Interviewer: How does an antibody grip a surface where hydrophobic side chains lie among charges of both signs? That is the problem at this site on the thiamine biosynthesis protein ThiS, from Nitrospirota.

The target is: MDIIITINGKSQNIKEGNTLMSLLKFLDINPGRVAVEYNREIIDKGQYDSVRLKENDNLEIITFVGGGNV

The starting Fv, numbered sequentially along each chain, is: VH: QVQLVQSGAEVKKPGASVKVSCKAFGYTFTKATIHWVRQAPGQGLEWVGWIWPKLGVTRYAQKFQGRVTMTRDTSISTAYMELSRLRSDDTAVYYCARRPNKPGYGMQSWGQGTMVTVSS VL: DIQMTQSPSSVSASVGDRVTIACQASQYISDRLNWYQQRPGKAPQLLIYKASTLYSGVPSRFSGSGSGTDFTLTINSLQPEDFATYYCQQSWRTPDTFGGGTKLEIK

A model of the two together, with the target as the first chain:
């Protein structure tokens, strides 16, 4: 079964049962190089395997630039 | 109690840059996002962007992309917004605001605002 | 971007009146609608989030309703301290856009 989610403003069909981690792997994205905003909540990397994707979920996958030193 | 204290007013010429600070008190700085919102004199609120202090991850409104940089220093619980290539229509009060990292929540704590005036 | 349209842009009312302010989103935003109050010379303050949930410490004379694209803020029994500007804001999709504001003035 496929579900429809939004990733960075674009609709995507993905298989039901995916987690954030399995989605990142499917997209060939290094989990250590991104931050994920899941339905307007930023999810810690250690939780990527425990967040299961649902119909109409909204994801922002953000490649972060290190550093916030001033 | 949560408090955000911003740096003082700035007067700048067109083409310059401004960096506004926002020091956070009363909560774990890395557990909430800081939003920046501006308000031109006599006008409404305009969202500029947000920063997640834990990792320094940012999102900007498209009209500011390329001119705004948001940073933070977690050791002093302070967020910064820098706006470059200033023009007269950047004259506004710039607010920082805290949003808990939970779905559906709004911006619950606001700084006092920083007036930035851009004039020749 | 999701545009937020507030109406009216201003309203005159008396203490004790009931006032209703409308906010319309250009696209579906579920219940992801916040309301803010801004008194002259002050930073905005959160009144309502998730369309209808009162923020801590907000008087019960304030209420919010709506879902999807059409939302309202209602102030029952207007008090002197309620004369301010009110903004809606969607938090469904970045950028987090605000309505144009509604100025509530004493008649």
């Amino acid at each position: 079964m496929d579900i429809i989610i939004t990733i960075n403003g674009k609709s995507q069909n993905i298989k039901e049962g995916n987690t954030l981690m399995s989605l990142l792997k499917f997209l060939d994205i290094n989990p250590g190089r991104v931050a994920v905003e899941y339905n307007r909540e930023i999810i810690d990397k250690g939780q990527y395997d425990s967040v299961r994707l649902k119909e109409n979920d909204n994801l922002e996958i953000i490649t972060f630039v290190g550093g916030g030193n001033v | 109690q949560v408090q955000l204290v911003q740096s003082g007013a700035e007067v700048k010429k067109p083409g310059a840059s401004v960096k506004v600070s926002c020091k956070a008190f009363g909560y774990t700085f890395t557990k909430a996002t800081i939003h920046w919102v501006r308000q031109a004199p006599g006008q409404g609120l305009e969202w500029v962007g947000w920063i997640w202090p834990k990792l320094g991850v940012t999102r900007y409104a498209q009209k500011f992309q390329g001119r705004v940089t948001m940073t933070r220093d977690t050791s002093i619980s302070t967020a910064y917004m820098e706006l470059s290539r200033l023009r007269s229509d950047d004259t506004a009060v710039y607010y920082c605001a805290r949003r808990p990292n939970k779905p559906g929540y709004g911006m619950q704590s606001w700084g006092q605002g920083t007036m930035v005036t851009v004039s020749s | 971007d999701i545009q937020m349209t507030q109406s009216p842009s201003s309203v005159s009312a008396s203490v004790g009146d009931r006032v209703t302010i409308a906010c319309q989103a250009s696209q579906y935003i579920s219940d992801r609608l916040n309301w803010y109050q801004q008194r002259p010379g002050k930073a905005p303050q959160l009144l309502i989030y998730k369309a209808s949930t009162l923020y801590s410490g907000v008087p019960s004379r304030f209420s919010g309703s709506g879902s999807g694209t059409d939302f309202t803020l209602t102030i029952n029994s207007l008090q002197p301290e309620d004369f301010a500007t009110y903004y809606c804001q969607q938090s469904w999709r970045t950028p987090d856009t605000f309505g144009g504001g509604t100025k509530l003035e004493i008649k």

Designer: All structures and binding outcomes here are computed predictions, not measurements. At the start, heavy-chain Trp50, Trp52 and Val57 together cover target Ala35, Ile42, Ile62 and Phe64. Heavy-chain Lys54 and Arg59 form salt bridges with target Asp44 and Glu60, and light-chain Asp96 with target Arg40. Each candidate is compared with the template, the best design so far, and replaces it only by ranking higher.

Interviewer: What does heavy-chain N101D do in CDR-H3?

Designer: It is predicted to impair binding. Asn101 rests against target Ile42 and hydrogen-bonds to its backbone. Aspartate has a similar shape but adds a charge, and the complex is no longer modelled reliably.

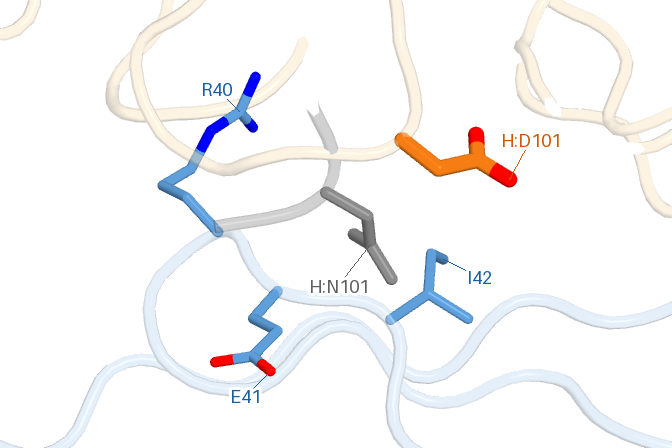
Heavy-chain N101D, with the old side chain gray, the new one orange, and target Arg40, Glu41 and Ile42 blue. Dashes in these pictures mark polar contacts in a single prediction; only those that persist from model to model count as bonds in the text.

Interviewer: And the longer acid, heavy-chain N101E?

Designer: It also ranks lower, with an uncertain pose. Neither carboxylate can donate a hydrogen bond as the amide can, which may matter beside the target backbone.

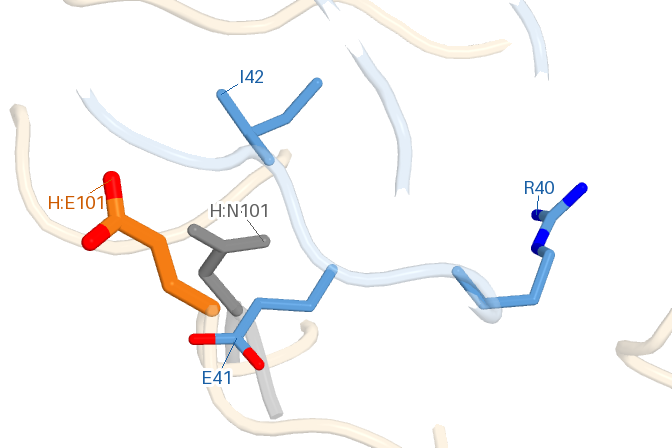
Heavy-chain N101E beside target Arg40, Glu41 and Ile42.

Interviewer: What about light-chain S91D, in CDR-L3?

Designer: The calculation disfavors it. Ser91 only grazes target Arg40. An acid could in principle pair with that arginine, but no dependable pose emerges, leaving the cause unclear.

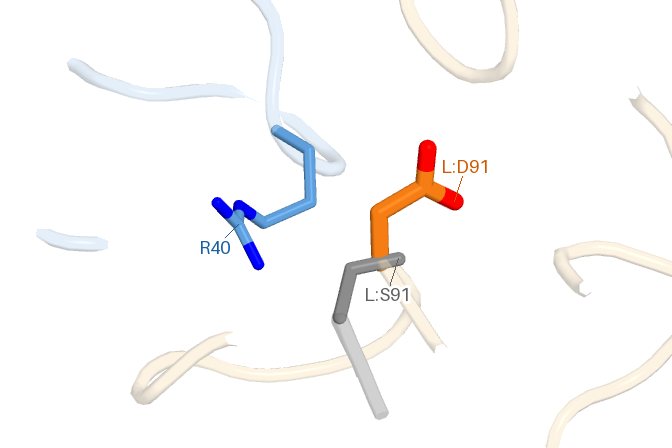
Light-chain S91D with target Arg40.

Interviewer: How does light-chain R32F fare in CDR-L1?

Designer: It is predicted to improve binding and becomes the template. Arg32 has no lasting contact, whereas phenylalanine lies against target Asn39 and Arg40. Light-chain Trp92 and Arg93 also gain packing with target Asn58 and Gly9. A neutral ring is plausibly a better neighbor for Arg40 than another positive charge.

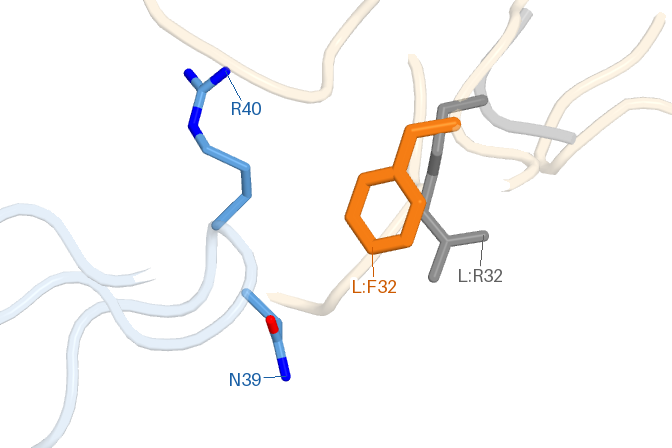
Light-chain R32F beside target Asn39 and Arg40.

Interviewer: What follows from light-chain W92Y?

Designer: This candidate ranks lower. Trp92 packs against target Asn58 and makes a backbone hydrogen bond to it. Tyrosine merely brushes target Arg40 and Asn58, and light-chain Arg93 leaves target Gly9. The larger ring may help seat this loop.

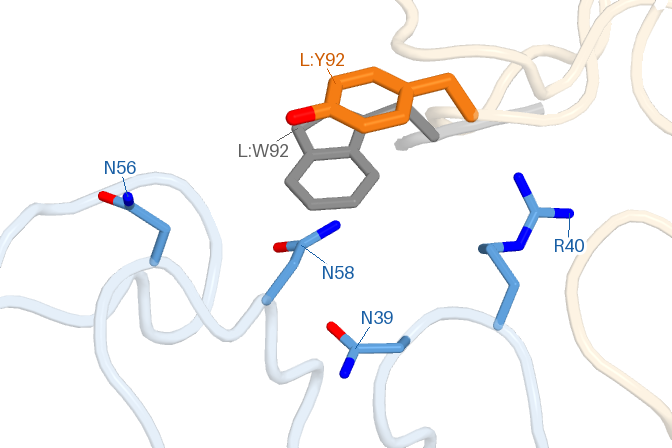
Light-chain W92Y among target Asn39, Arg40, Asn56 and Asn58.

Interviewer: And heavy-chain P103Y, in CDR-H3?

Designer: It is predicted to be severely damaging. Pro103 sits against target Glu41, and with tyrosine no trustworthy complex is found. The loop may need proline's rigidity or lack room for the ring.

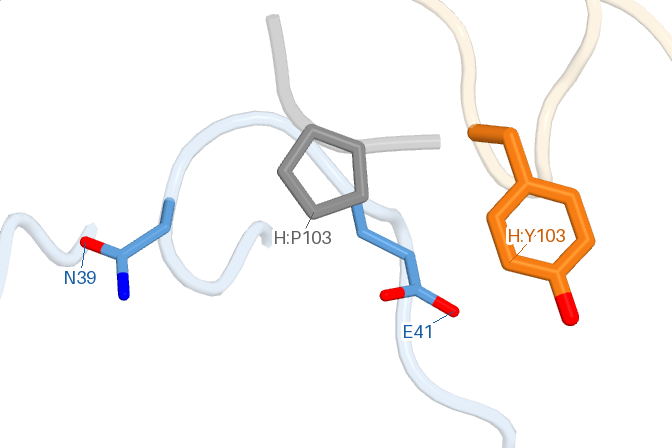
Heavy-chain P103Y laid onto the earlier design's pose, with target Asn39 and Glu41.

Interviewer: What does heavy-chain W52F do in CDR-H2?

Designer: The calculation favors it, so it joins the template. Both rings pack against target Ile42. The smaller one may fit more comfortably, but the contacts do not explain the gain.

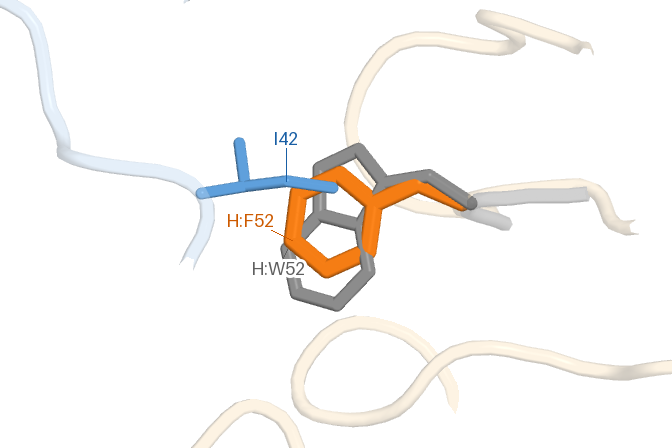
Heavy-chain W52F with target Ile42.

Interviewer: How about an acid in CDR-L1, light-chain F32E?

Designer: It ranks far lower. Packing against target Arg40 disappears, and glutamate finds no stable partner despite its complementary charge. Since arginine also trails phenylalanine here, the position appears to prefer an uncharged surface.

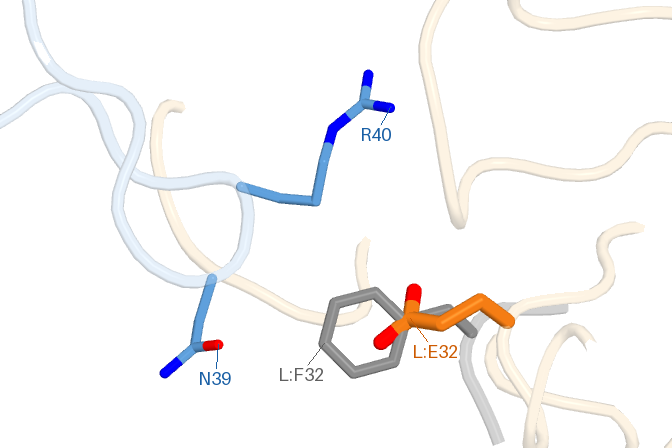
Light-chain F32E beside target Asn39 and Arg40.

Interviewer: What about a positive charge in CDR-H3, heavy-chain N101K?

Designer: It is predicted to impair binding greatly. In this template Asn101 touches target Glu41 and Ile42 and keeps its hydrogen bond, while the lysine candidate cannot be placed with confidence. Both signs of charge are thus disfavored here.

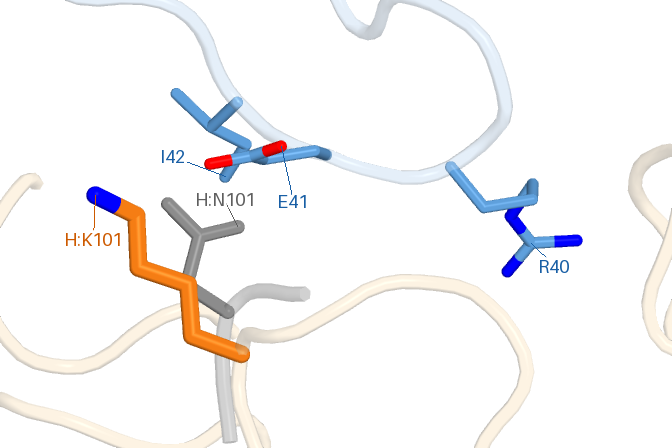
Heavy-chain N101K with target Arg40, Glu41 and Ile42.

Interviewer: And a charge reversal in that loop, heavy-chain R99D?

Designer: It is strongly disfavored. Although Arg99 sits near the like charge of target Arg40, it hydrogen-bonds to that residue's backbone and forms a salt bridge with target Glu37. Aspartate keeps neither, probably being too short and repelled by Glu37. Heavy-chain Trp50 and Val57 also lose target Ile42 and Ala35.

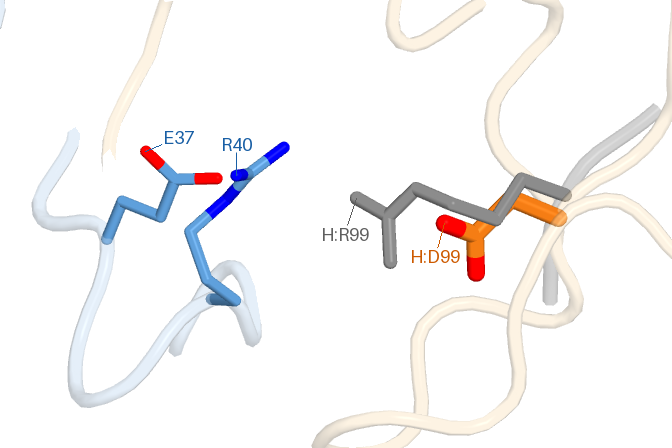
Heavy-chain R99D with target Glu37 and Arg40.

Interviewer: What comes of heavy-chain V57W, in CDR-H2?

Designer: It ranks much lower. Valine meets target Ala35, Ile62 and Phe64, while tryptophan trades Ile62 for Ile42. This hydrophobic patch seems to suit a compact side chain.

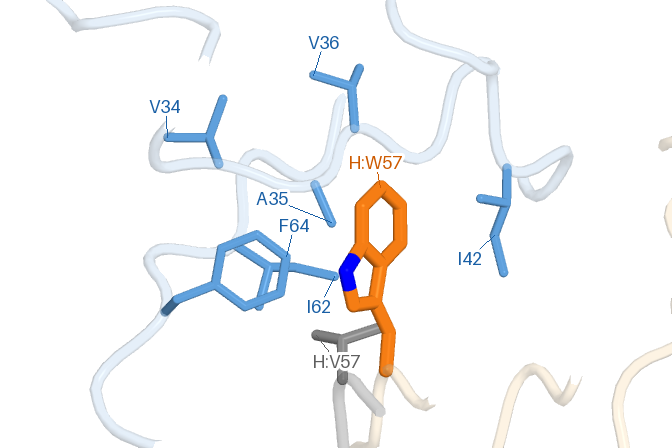
Heavy-chain V57W among target Ala35, Ile42, Ile62 and Phe64.

Interviewer: And heavy-chain T33Y, in CDR-H1?

Designer: That change is predicted to be advantageous and is carried forward. Threonine hardly reaches target Ile42. Tyrosine packs against target Glu37 and Ile42, and hydrogen-bonds to Glu37 and the Arg40 backbone. Light-chain Phe32 regains target Asn39, though heavy-chain Trp50 and Val57 lose target Ile42 and Ala35. A ring with a polar tip seems well matched to this mixed surface.

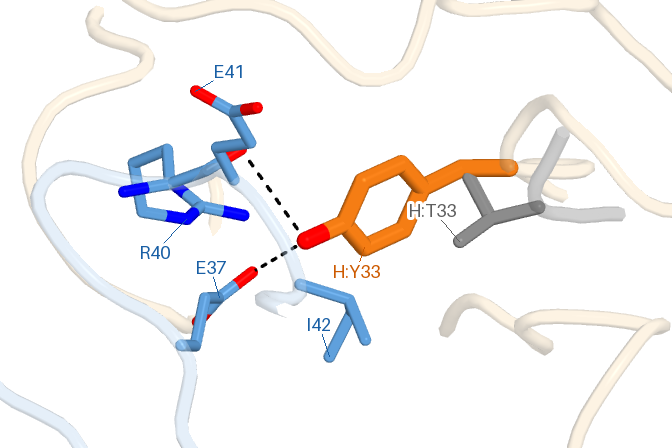
Heavy-chain T33Y with target Glu37, Arg40, Glu41 and Ile42.

Interviewer: How does light-chain S91N compare?

Designer: It is predicted to be tolerated, ranking about level, so serine stays. Either residue makes a backbone hydrogen bond to target Arg40. New contacts elsewhere, including heavy-chain Leu55 against target Phe64, bring no evident advantage.

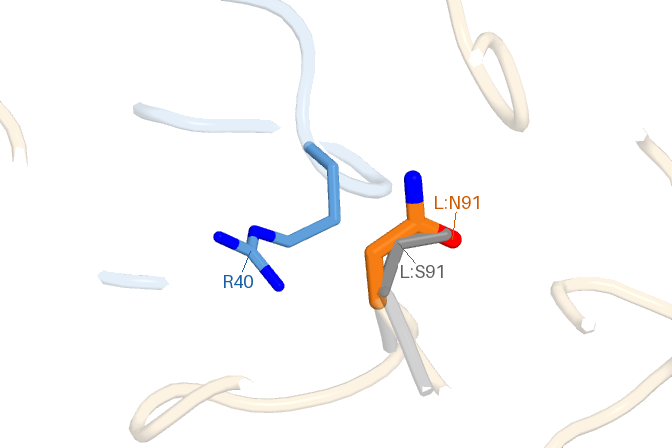
Light-chain S91N beside target Arg40.

Interviewer: What about removing a hydroxyl with heavy-chain Y33F?

Designer: The calculation disfavors it. Phenylalanine still meets target Ile42 but loses the Glu37 contacts and the bond to the Arg40 backbone. This isolates the hydroxyl and suggests that its hydrogen bonds contribute.

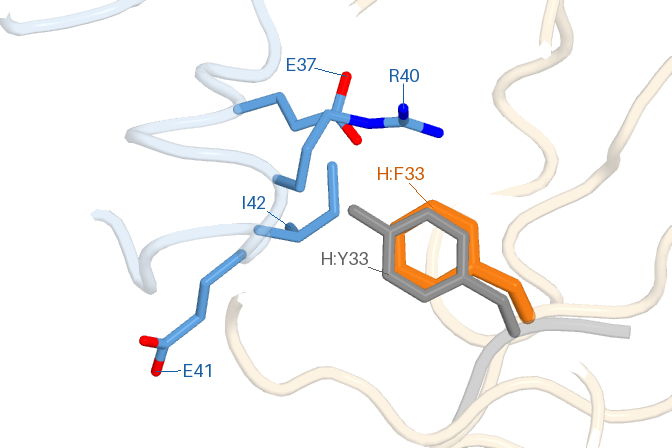
Heavy-chain Y33F with target Glu37, Arg40, Glu41 and Ile42.

Interviewer: What does heavy-chain R59N do in CDR-H2?

Designer: It is predicted to impair binding. The salt bridge with target Glu60 dwindles to a glancing contact. Gains elsewhere, such as a hydrogen bond from heavy-chain Arg72 to target Asn69, apparently do not compensate.

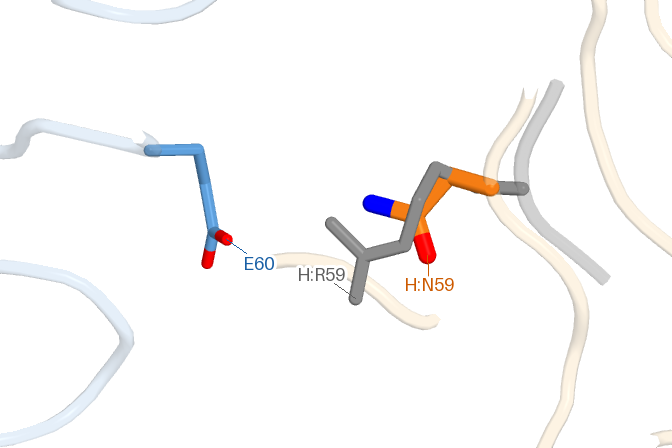
Heavy-chain R59N with target Glu60.

Interviewer: And an aromatic residue, heavy-chain N101W?

Designer: It ranks far lower. Tryptophan retains the packing with target Glu41 and Ile42 and the backbone hydrogen bond, while light-chain Phe32 loses target Asn39. That hardly explains so large a drop, but the replacements together suggest this position needs something both small and neutral.

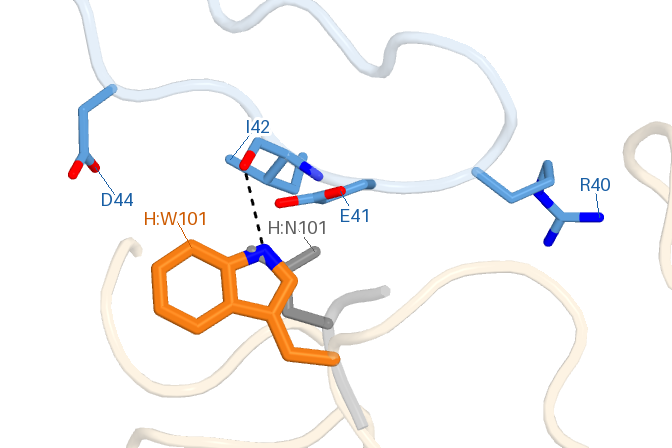
Heavy-chain N101W among target Arg40, Glu41, Ile42 and Asp44.

Interviewer: Where does heavy-chain R59Q rank?

Designer: About level with the template, which keeps arginine. Glutamine gives up the salt bridge with target Glu60 but packs against target Ile62. Given the shorter asparagine's result, reach may count for more than charge.

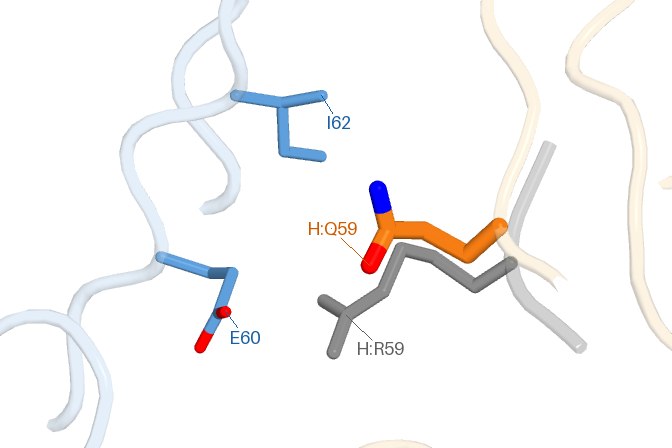
Heavy-chain R59Q beside target Glu60 and Ile62.

Interviewer: What about heavy-chain W50D, in the same loop?

Designer: It is predicted to be tolerated without gain, so tryptophan stays. Packing against target Ile62 is lost, and aspartate only skims target Arg40. Heavy-chain Arg59 comes near that arginine but gains a salt bridge with target Glu37, which may offset the loss.

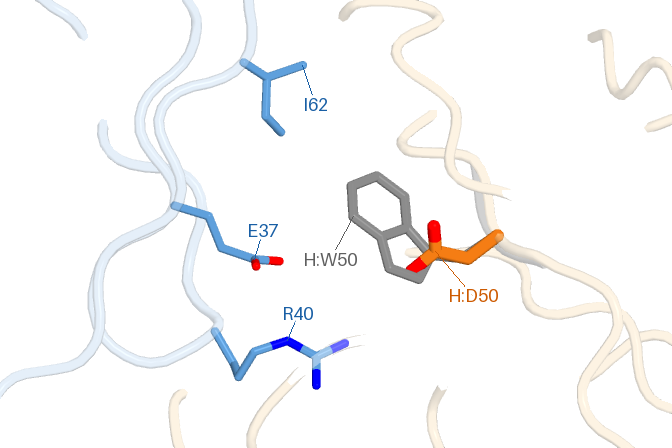
Heavy-chain W50D with target Glu37, Arg40 and Ile62.

Interviewer: Which design ranks highest overall?

Designer: The one combining light-chain R32F with heavy-chain W52F and T33Y. It ranks far above the start, and its interface is confidently predicted.

Its sequence is: VH: QVQLVQSGAEVKKPGASVKVSCKAFGYTFTKAYIHWVRQAPGQGLEWVGWIFPKLGVTRYAQKFQGRVTMTRDTSISTAYMELSRLRSDDTAVYYCARRPNKPGYGMQSWGQGTMVTVSS VL: DIQMTQSPSSVSASVGDRVTIACQASQYISDFLNWYQQRPGKAPQLLIYKASTLYSGVPSRFSGSGSGTDFTLTINSLQPEDFATYYCQQSWRTPDTFGGGTKLEIK

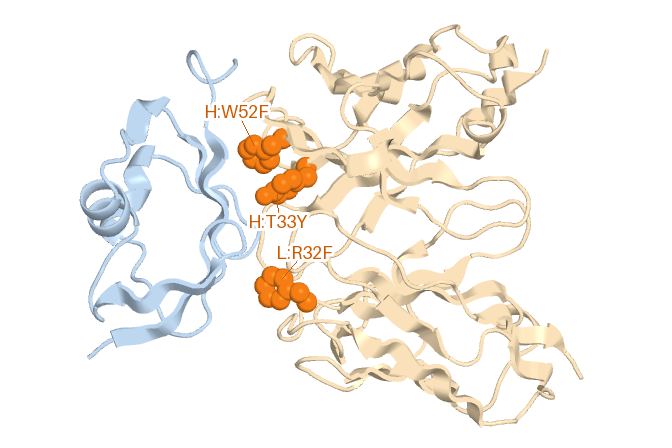
The whole final complex, target pale blue and binder pale orange, with side chains that differ from the start as orange spheres.

Interviewer: So what does this target want from a binder?

Designer: The predictions favor aromatic rings around the target stretch from Glu37 to Ile42: heavy-chain Tyr33 with its hydroxyl, heavy-chain Phe52 against Ile42, and light-chain Phe32 against Asn39 and Arg40. Light-chain Trp92 extends the cover to target Asn58. In the heavy chain they favor Arg99 for target Glu37, small neutral Asn101 at the Ile42 backbone, Pro103 against Glu41, and compact Val57 on Ile62 and Phe64. There is more latitude at heavy-chain positions 50, which accepts aspartate, and 59, which accepts glutamine.

They disfavor bulky rings at heavy-chain 57, 101 and 103, charge at heavy-chain 101 or light-chain 32, and aspartate at heavy-chain 99 or light-chain 91. Simply adding an acid near target Arg40 brings no predicted benefit in any of these candidates.